Tetratricopeptide repeat protein 9B posed a mixed chemical problem. Its largely helical site exposed aromatic and aliphatic side chains among charges of both signs, so a binder had to cover greasy surface without leaving buried charges unpaired.

Target sequence: PESREIQKAVEFKAEGNRCYKEKKFREAIGKYHRALLQLKGVQGRAGAGSPEQSPPGPGRRPLSEEQLRLVESTEVECYDSL

Starting antibody Fv: VH: QVQLQESGPGLVKPSETLSLTCTVSGFSIDLALWHWVRQAPGKGLEWLGVIALGVEAEYNTPFTSRLTISVDTSKNQFSLKLSSVTAADTAVYYCARFPNKLDDHWGQGTLVTVSS VL: EIVLTQSPDFQSVTPKEKVTITCRASQSVSTLLHWYQQKPDQSPKLLIKHASTLESGIPSRFSGSGSGTDFTLTINSLEAEDAATYYCQQFRLFYGTFGQGTKLEIK

This is the structural model for those sequences.
């Protein structure tokens, strides 16, 4: 659950790439946009997640360094495709 | 060949709704992200929000309760409505194509004055 | 939210000199930063995208560098037509914040 939004963002980006290769540019733009919206949800929690001193919901953990790098690379790659 | 042009009333009374339309020619509106930016006289640029076809618009936080951005694909246009305006909303309003992969394109800008 | 602070606010420079303008972000924006030029009564014009990529049609005397929180726009051998106000913009996660602007005048 902690990385679900990140995984969805990566999946939306992959779908966008597929649409782009098929020259379905309108759909590709929509997929990349949705990927970024998933990351926006993570960013809202990640801003609070690093110093998660208030009790998080069950099963929630701050993002790992690897997850943060994946968020950043996915975001940059989406903008590069838009 | 891509051109953006803002249109709408240049004078709006306080408490009313500011409404502008950006007409895009030479490029299909469903193939890019589009945004609105404004600039109060003598001030810097202020980003308002962005939209793409088929996805909800995203707004700059101070405007989330008053701002609506929409797309009309049949006219190749996107629009801005800002409700409950005050003199602080007096500005030049620009529409623009979001410039990540695509080249930069802006409208000429239109001055909207909020005054009695 | 992310605040962009430019330096300097204003600079008067002799033609042919090198000009450096900085933009500092209050938190990392990776490379998601654009530079714009705006002349009086004109629309902004994109110069540099993604921190360092020169936009098509922009003279090679313009360059950008930086990543994370510290960014620089450089103008090598300033021309008279470069008198303008320059803005940085970050766009992480669709939130577009502009710096306050740097006005350049040419002597």
């Amino acid at each position: 659950p902690e990385s679900r939004e990140i995984q969805k963002a990566v999946e939306f980006k992959a779908e966008g790439n597929r649409c782009y290769k098929e020259k379905k540019f309108r759909e590709a733009i929509g997929k990349y946009h949705r990927a970024l919206l998933q990351l926006k949800g993570v960013q809202g929690r990640a801003g609070a997640g690093s110093p998660e001193q208030s009790p998080p919901g069950p099963g929630r953990r701050p993002l790992s360094e690897e997850q943060l790098r994946l968020v950043e690379s996915t975001e940059v790659e989406c903008y590069d495709s838009l | 060949q891509v051109q953006l042009q803002e249109s709408g009333p240049g004078l709006v009374k306080p408490s009313e709704t500011l409404s502008l339309t950006c007409t895009v020619s030479g490029f299909s509106i469903d193939l890019a992200l589009w945004h609105w930016v404004r600039q109060a006289p003598g001030k810097g640029l202020e980003w308002l929000g962005v939209i793409a076809l088929g996805v909800e618009a995203e707004y700059n936080t101070p405007f989330t309760s008053r701002l609506t951005i929409s797309v009309d694909t049949s006219k190749n246009q996107f629009s801005l409505k800002l409700s409950s305006v005050t003199a602080a909303d007096t500005a030049v309003y620009y529409c623009a194509r979001f410039p990540n992969k695509l080249d930069d394109h802006w409208g000429q800008g239109t001055l909207v004055t909020v005054s009695s | 939210e992310i605040v962009l602070t430019q330096s300097p606010d204003f600079q008067s420079v002799t033609p042919k000199e090198k000009v450096t303008i900085t933009c500092r972000a209050s938190q990392s924006v990776s490379t998601l930063l654009h530079w714009y030029q705006q002349k009086p009564d004109q629309s902004p014009k994109l110069l540099i995208k993604h921190a360092s990529t020169l936009e098509s049609g922009i003279p090679s005397r313009f360059s950008g560098s930086g990543s994370g929180t510290d960014f620089t726009l450089t103008i090598n051998s300033l021309e008279a037509e470069d008198a303008a106000t320059y803005y940085c913009q970050q766009f992480r996660l669709f939130y577009g914040t502009f710096g306050q602007g740097t006005k350049l005048e040419i002597k």

Nothing here was measured: the structures were predicted, and every binding outcome was inferred from them. HC and LC mark the binder's heavy and light chains, each numbered sequentially; residues without a chain label belong to the target.

## Mutant 1

For the binder carrying HC N100→S / LC F91→V / LC R92→K, predicted association was on par with the starting design, which remained the running best. HC S100 traded packing against Y79 for a hydrogen bond to the L82 backbone. LC V91 also lost Y79 packing but kept its backbone bond there. LC K92 preserved the E75 salt bridge and added a hydrogen bond to Q43. Gains and losses may have cancelled.

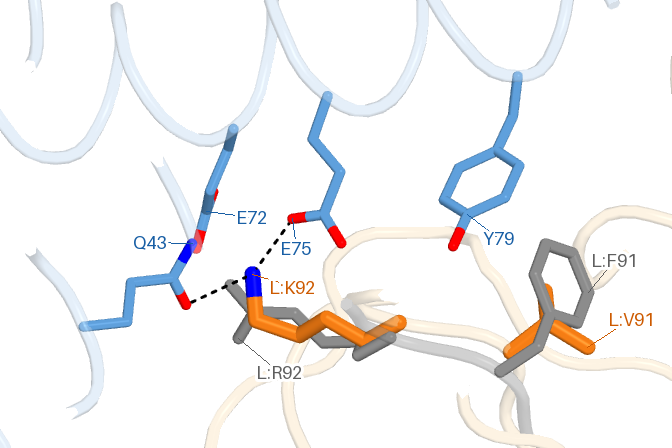
LC R92→K / LC F91→V near Q43, E72, E75 and Y79, with old side chains gray, new ones orange and target residues blue. Only one of the repeated predictions is pictured each time, with dashes for its possible hydrogen bonds; some don't hold up in repeat predictions, and the text doesn't count them.

## Mutant 2

After HC V55→E / HC K101→R / LC L93→D, the binder was predicted to bind tighter and became the running best. HC E55 kept valine's contact with H33, reached G30 and formed a salt bridge with R34. HC R101 exchanged lysine's hydrogen bonds with Y20 and L82 for one to the S81 backbone. LC D93 only grazed K40, surrendering leucine's broad packing, and the bridge from HC E58 to K40 disappeared. The new charge pair may have helped offset these losses.

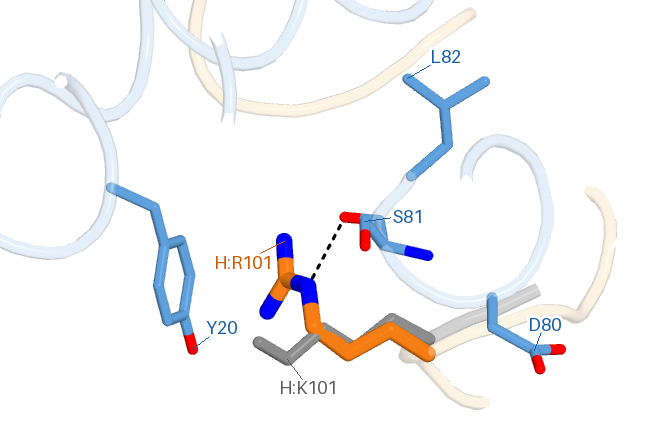
HC K101→R near Y20, D80, S81 and L82.

## Mutant 3

Under HC A52→F / LC L32→N / LC H50→V, computed affinity moved sharply downward, and no reliable pose emerged. LC L32 had covered E75, V76 and Y79, while LC H50 had hydrogen-bonded to D80. The changes put a polar group on the greasy patch and a greasy group by the acid, a plausible mismatch. Phenylalanine may also have crowded I29, which HC A52 had just brushed.

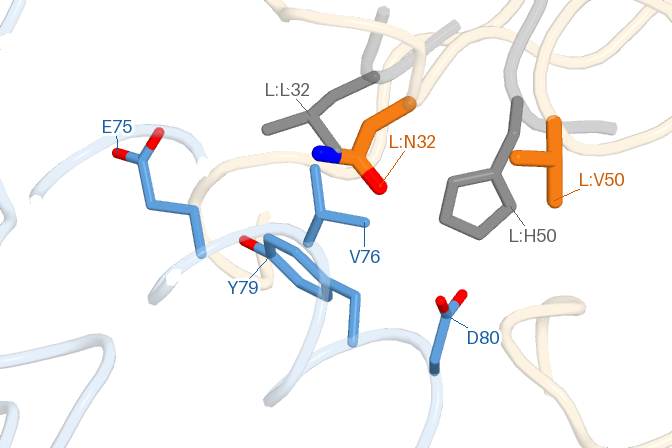
LC L32→N / LC H50→V, overlaid on the earlier pose near V76, Y79 and D80.

## Mutant 4

With HC L53→W / HC E58→L / LC F91→I, modelled association was disfavored relative to the running best. The original residues had rested against R26, L37 and Y79, respectively. The mutant could not be placed with confidence, leaving the cause unresolved.

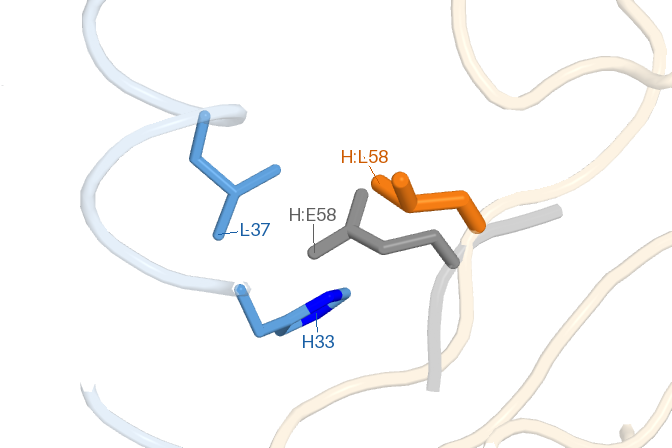
HC E58→L near H33 and L37.

## Mutant 5

After HC D30→W / LC H50→K / LC F91→I, the binder was expected to bind more loosely. HC W30 still lay against R26, LC K50 turned the D80 hydrogen bond into a salt bridge, and LC I91 retained the Y79 contacts. Elsewhere, LC L32 lost V76, LC F94 lost K40 and LC Y95 lost Y79. Added charge pairing apparently could not repay lost packing.

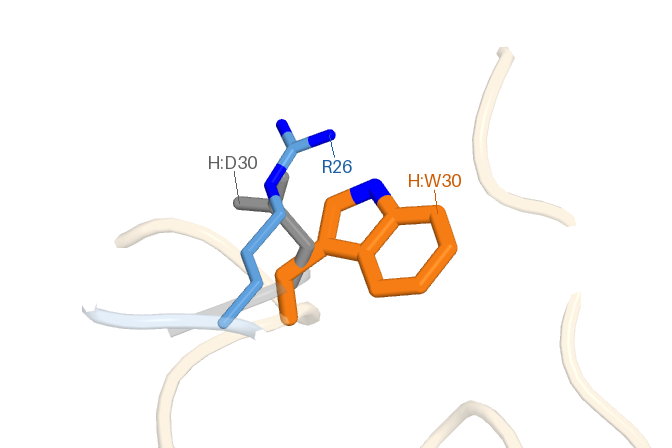
HC D30→W beside R26.

## Mutant 6

Under HC R101→G / LC Y95→W, predicted affinity fell steeply, with no dependable pose. Glycine removed the side chain that had engaged S81 and probably loosened the loop. Tryptophan enlarged a ring already touching Y79. Either could have been responsible.

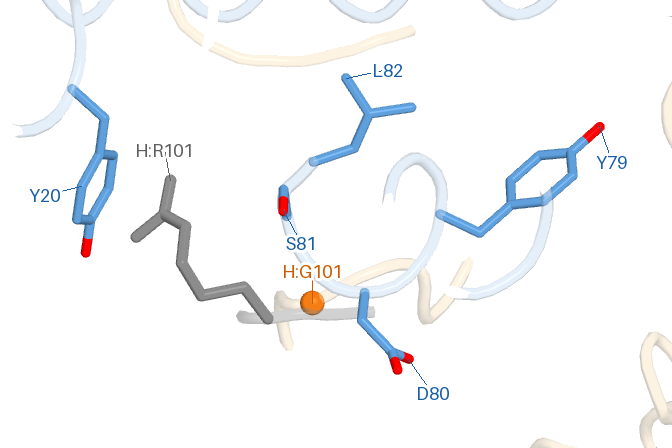
HC R101→G near Y20, S81 and L82.

## Mutant 7

For HC R101→Y / LC R92→D / LC Y95→I, computed association was strongly disfavored, and the binder's placement was uncertain. LC R92 had paired with E75, so aspartate there probably introduced repulsion. The side chains contacting S81 from HC 101 and Y79 from LC 95 were replaced as well.

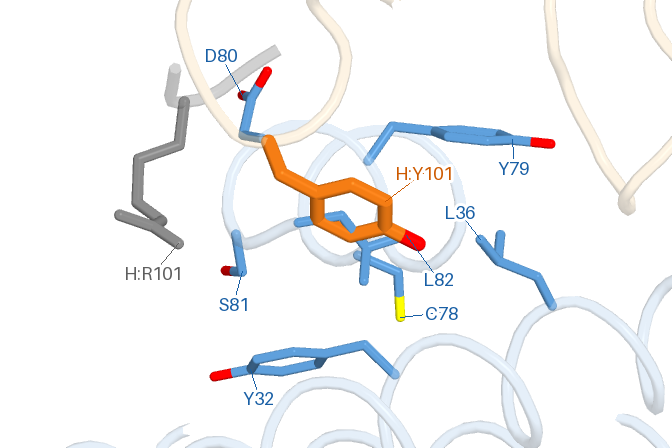
HC R101→Y, overlaid on the earlier pose near Y79, S81 and L82.

## Mutant 8

After HC N100→D / LC L32→N / LC F94→G, predicted binding was far looser and lacked a settled geometry. HC N100 and LC L32 had both touched Y79, while LC F94 had spanned H33, L37 and K40. Removing leucine and phenylalanine likely sacrificed much hydrophobic burial.

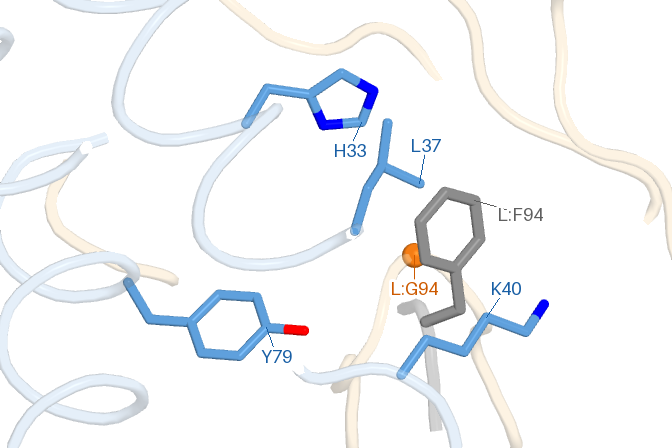
LC F94→G, overlaid on the earlier pose near H33, L37 and K40.

## Mutant 9

Under HC N100→D / HC R101→S / LC F94→R, modelled affinity dropped greatly. Without a trustworthy pose, electrostatics offered only a hypothesis: the heavy-chain loop that had met Y79 and S81 became more negative near D80, while a cation replaced the ring beside K40.

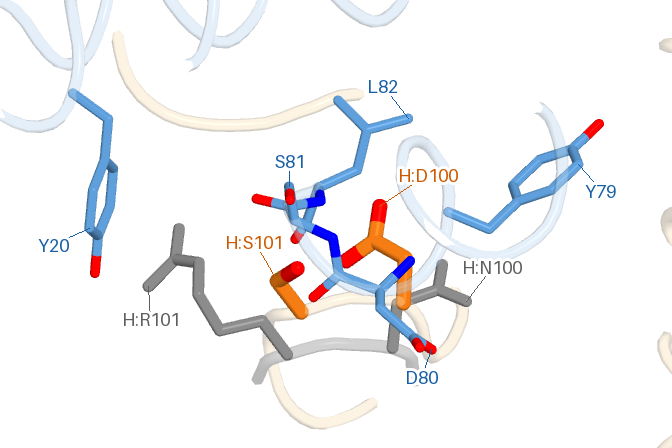
HC N100→D / HC R101→S, overlaid on the earlier pose near Y79, D80 and S81.

## Mutant 10

With HC A32→R / HC R101→Y / LC F91→M, predicted association was heavily disfavored, and no convincing complex formed. Arginine may have been too large where HC A32 had skimmed I29, but the residues contacting S81 and Y79 changed simultaneously.

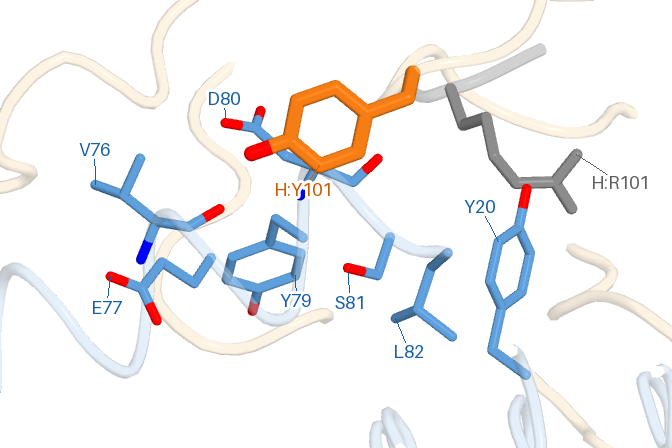
HC R101→Y, overlaid on the earlier pose near Y20, D80 and S81.

## Mutant 11

After HC E55→Q / HC R101→K / LC F94→D, the binder was expected to bind much more loosely, its pose undetermined. Glutamine removed the charge paired with R34, and aspartate replaced the ring against H33, L37 and K40. Lysine at HC 101 had engaged S81 in the starting design, making the other changes likelier culprits.

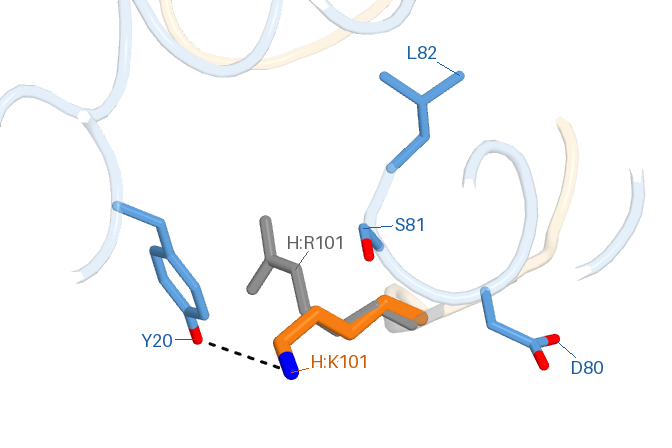
HC R101→K near Y20, S81 and L82.

## Mutant 12

Under HC E56→R / HC R101→T / LC F91→W, computed affinity moved far downward, without a credible pose. HC E56 had scarcely reached H33. Threonine may have been too short to replace arginine at S81, and tryptophan too bulky beside Y79.

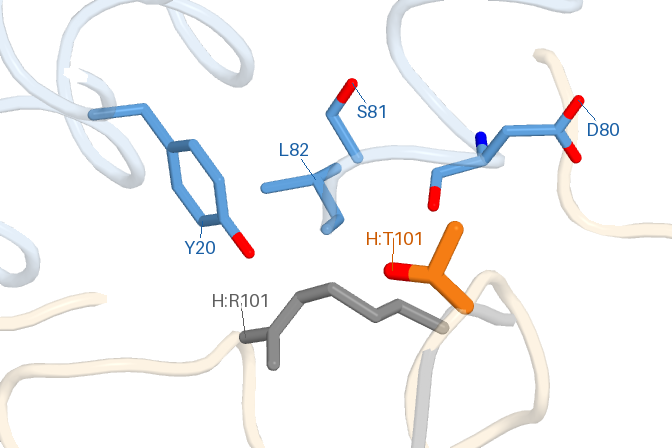
HC R101→T, overlaid on the earlier pose near Y20, S81 and L82.

## Mutant 13

For HC E58→A / HC R101→Q, modelled association was strongly disfavored, and the complex was poorly defined. Alanine shortened the side chain against L37, while glutamine offered hydrogen bonding near S81 without arginine's charge or reach. Their effects could not be separated.

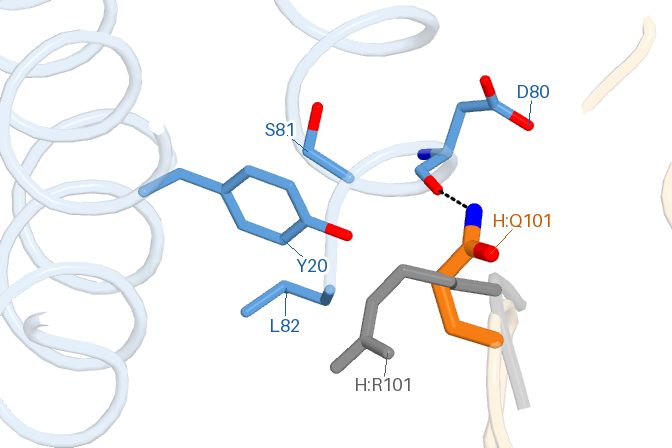
HC R101→Q near D80, S81 and L82.

## Mutant 14

After HC L31→A / HC F98→L, the binder was predicted to bind much tighter, and both changes were carried forward. Local contacts did not explain this: HC A31 merely brushed F25 and I29, whereas leucine had packed against F25, and neither residue at HC 98 held a steady contact. Smaller side chains may have let the loops settle, since HC N100 gained a hydrogen bond to the Y79 backbone and contact with D80, and HC E58 bonded to H33.

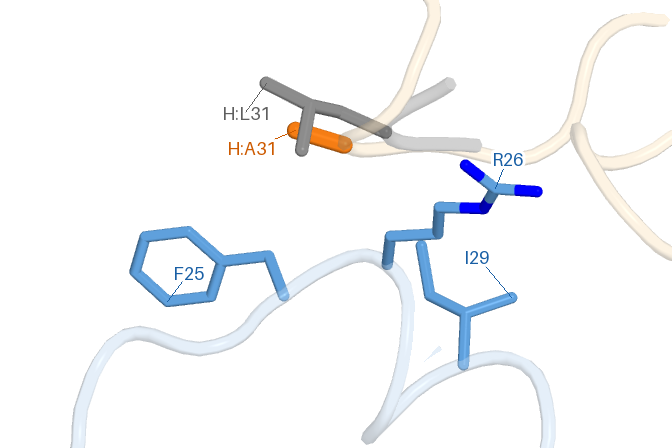
HC L31→A near F25, R26 and I29.

## Mutant 15

Under HC L53→A / HC E55→R / HC E58→R, predicted affinity moved upward, giving a new running best. HC A53 largely withdrew from R26. HC R55 kept a hydrogen bond to H33 but lost the R34 bridge, and HC R58 gave up glutamate's bond to H33. The pose shifted, bringing HC S28 and HC D30 against F25 and pairing HC D30 with R26. That repositioning may have outweighed the local losses.

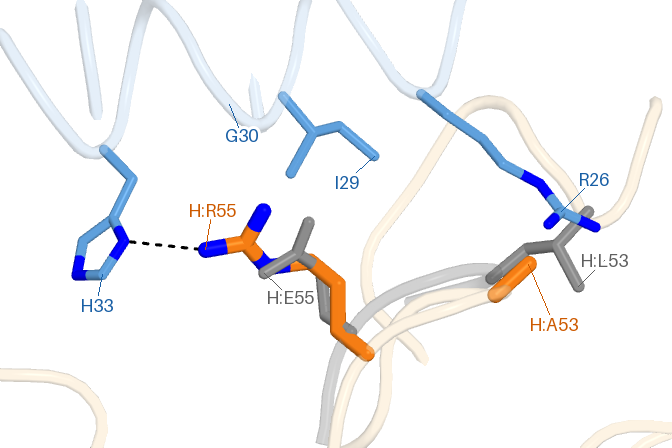
HC L53→A / HC E55→R near R26 and H33, with the old binder overlaid on the new pose.

## Mutant 16

With HC L33→E / HC R55→E / LC T31→I, computed association was strongly disfavored relative to the running best. HC E33 kept contact with L82 and added hydrogen bonds, HC E55 touched H33 without arginine's hydrogen bond, and LC I31 gained packing against E72 and V76. However, HC S28 left F25 and LC F94 left Y79. Burying a carboxylate at HC 33 was a plausible cost, whereas glutamate at HC 55 had been tolerated earlier.

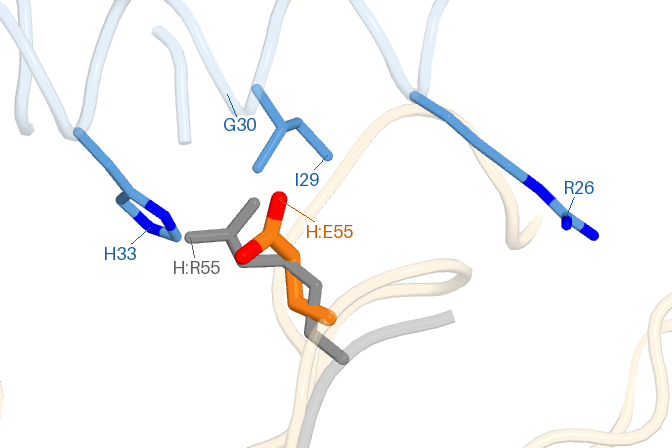
HC R55→E near I29, G30 and H33.

## What the predictions favored

Mutant 15 was the best design overall, combining the changes retained from mutants 2, 14 and 15, with predicted binding far better than the start.

Final sequence: VH: QVQLQESGPGLVKPSETLSLTCTVSGFSIDAALWHWVRQAPGKGLEWLGVIAAGREARYNTPFTSRLTISVDTSKNQFSLKLSSVTAADTAVYYCARLPNRLDDHWGQGTLVTVSS VL: EIVLTQSPDFQSVTPKEKVTITCRASQSVSTLLHWYQQKPDQSPKLLIKHASTLESGIPSRFSGSGSGTDFTLTINSLEAEDAATYYCQQFRDFYGTFGQGTKLEIK

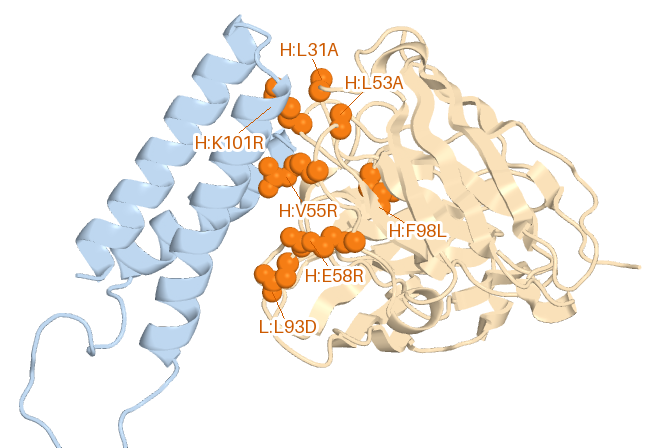
The final complex, with the target pale blue, the binder pale orange and side chains differing from the start as orange spheres.

The predictions favored hydrophobic cover around Y79, supplied by LC L32, LC F91 and LC F94, with HC L33 against L82. Complementary polar groups surrounded it: HC D30 paired with R26, LC R92 with E75 and LC D93 with K40, while LC H50 and HC R55 hydrogen-bonded to D80 and H33. Small side chains at HC 31 and HC 53 accompanied gains near F25 and R26.

Every mutant replacing HC R101 fared far worse in prediction, so arginine seemed worth keeping, although it was not among the final contacts. The predictions also argued against removing the LC F94 ring, making LC 32 polar, or placing acids at LC 92 and HC 33. Because no change was tested alone, each preference remained an inference.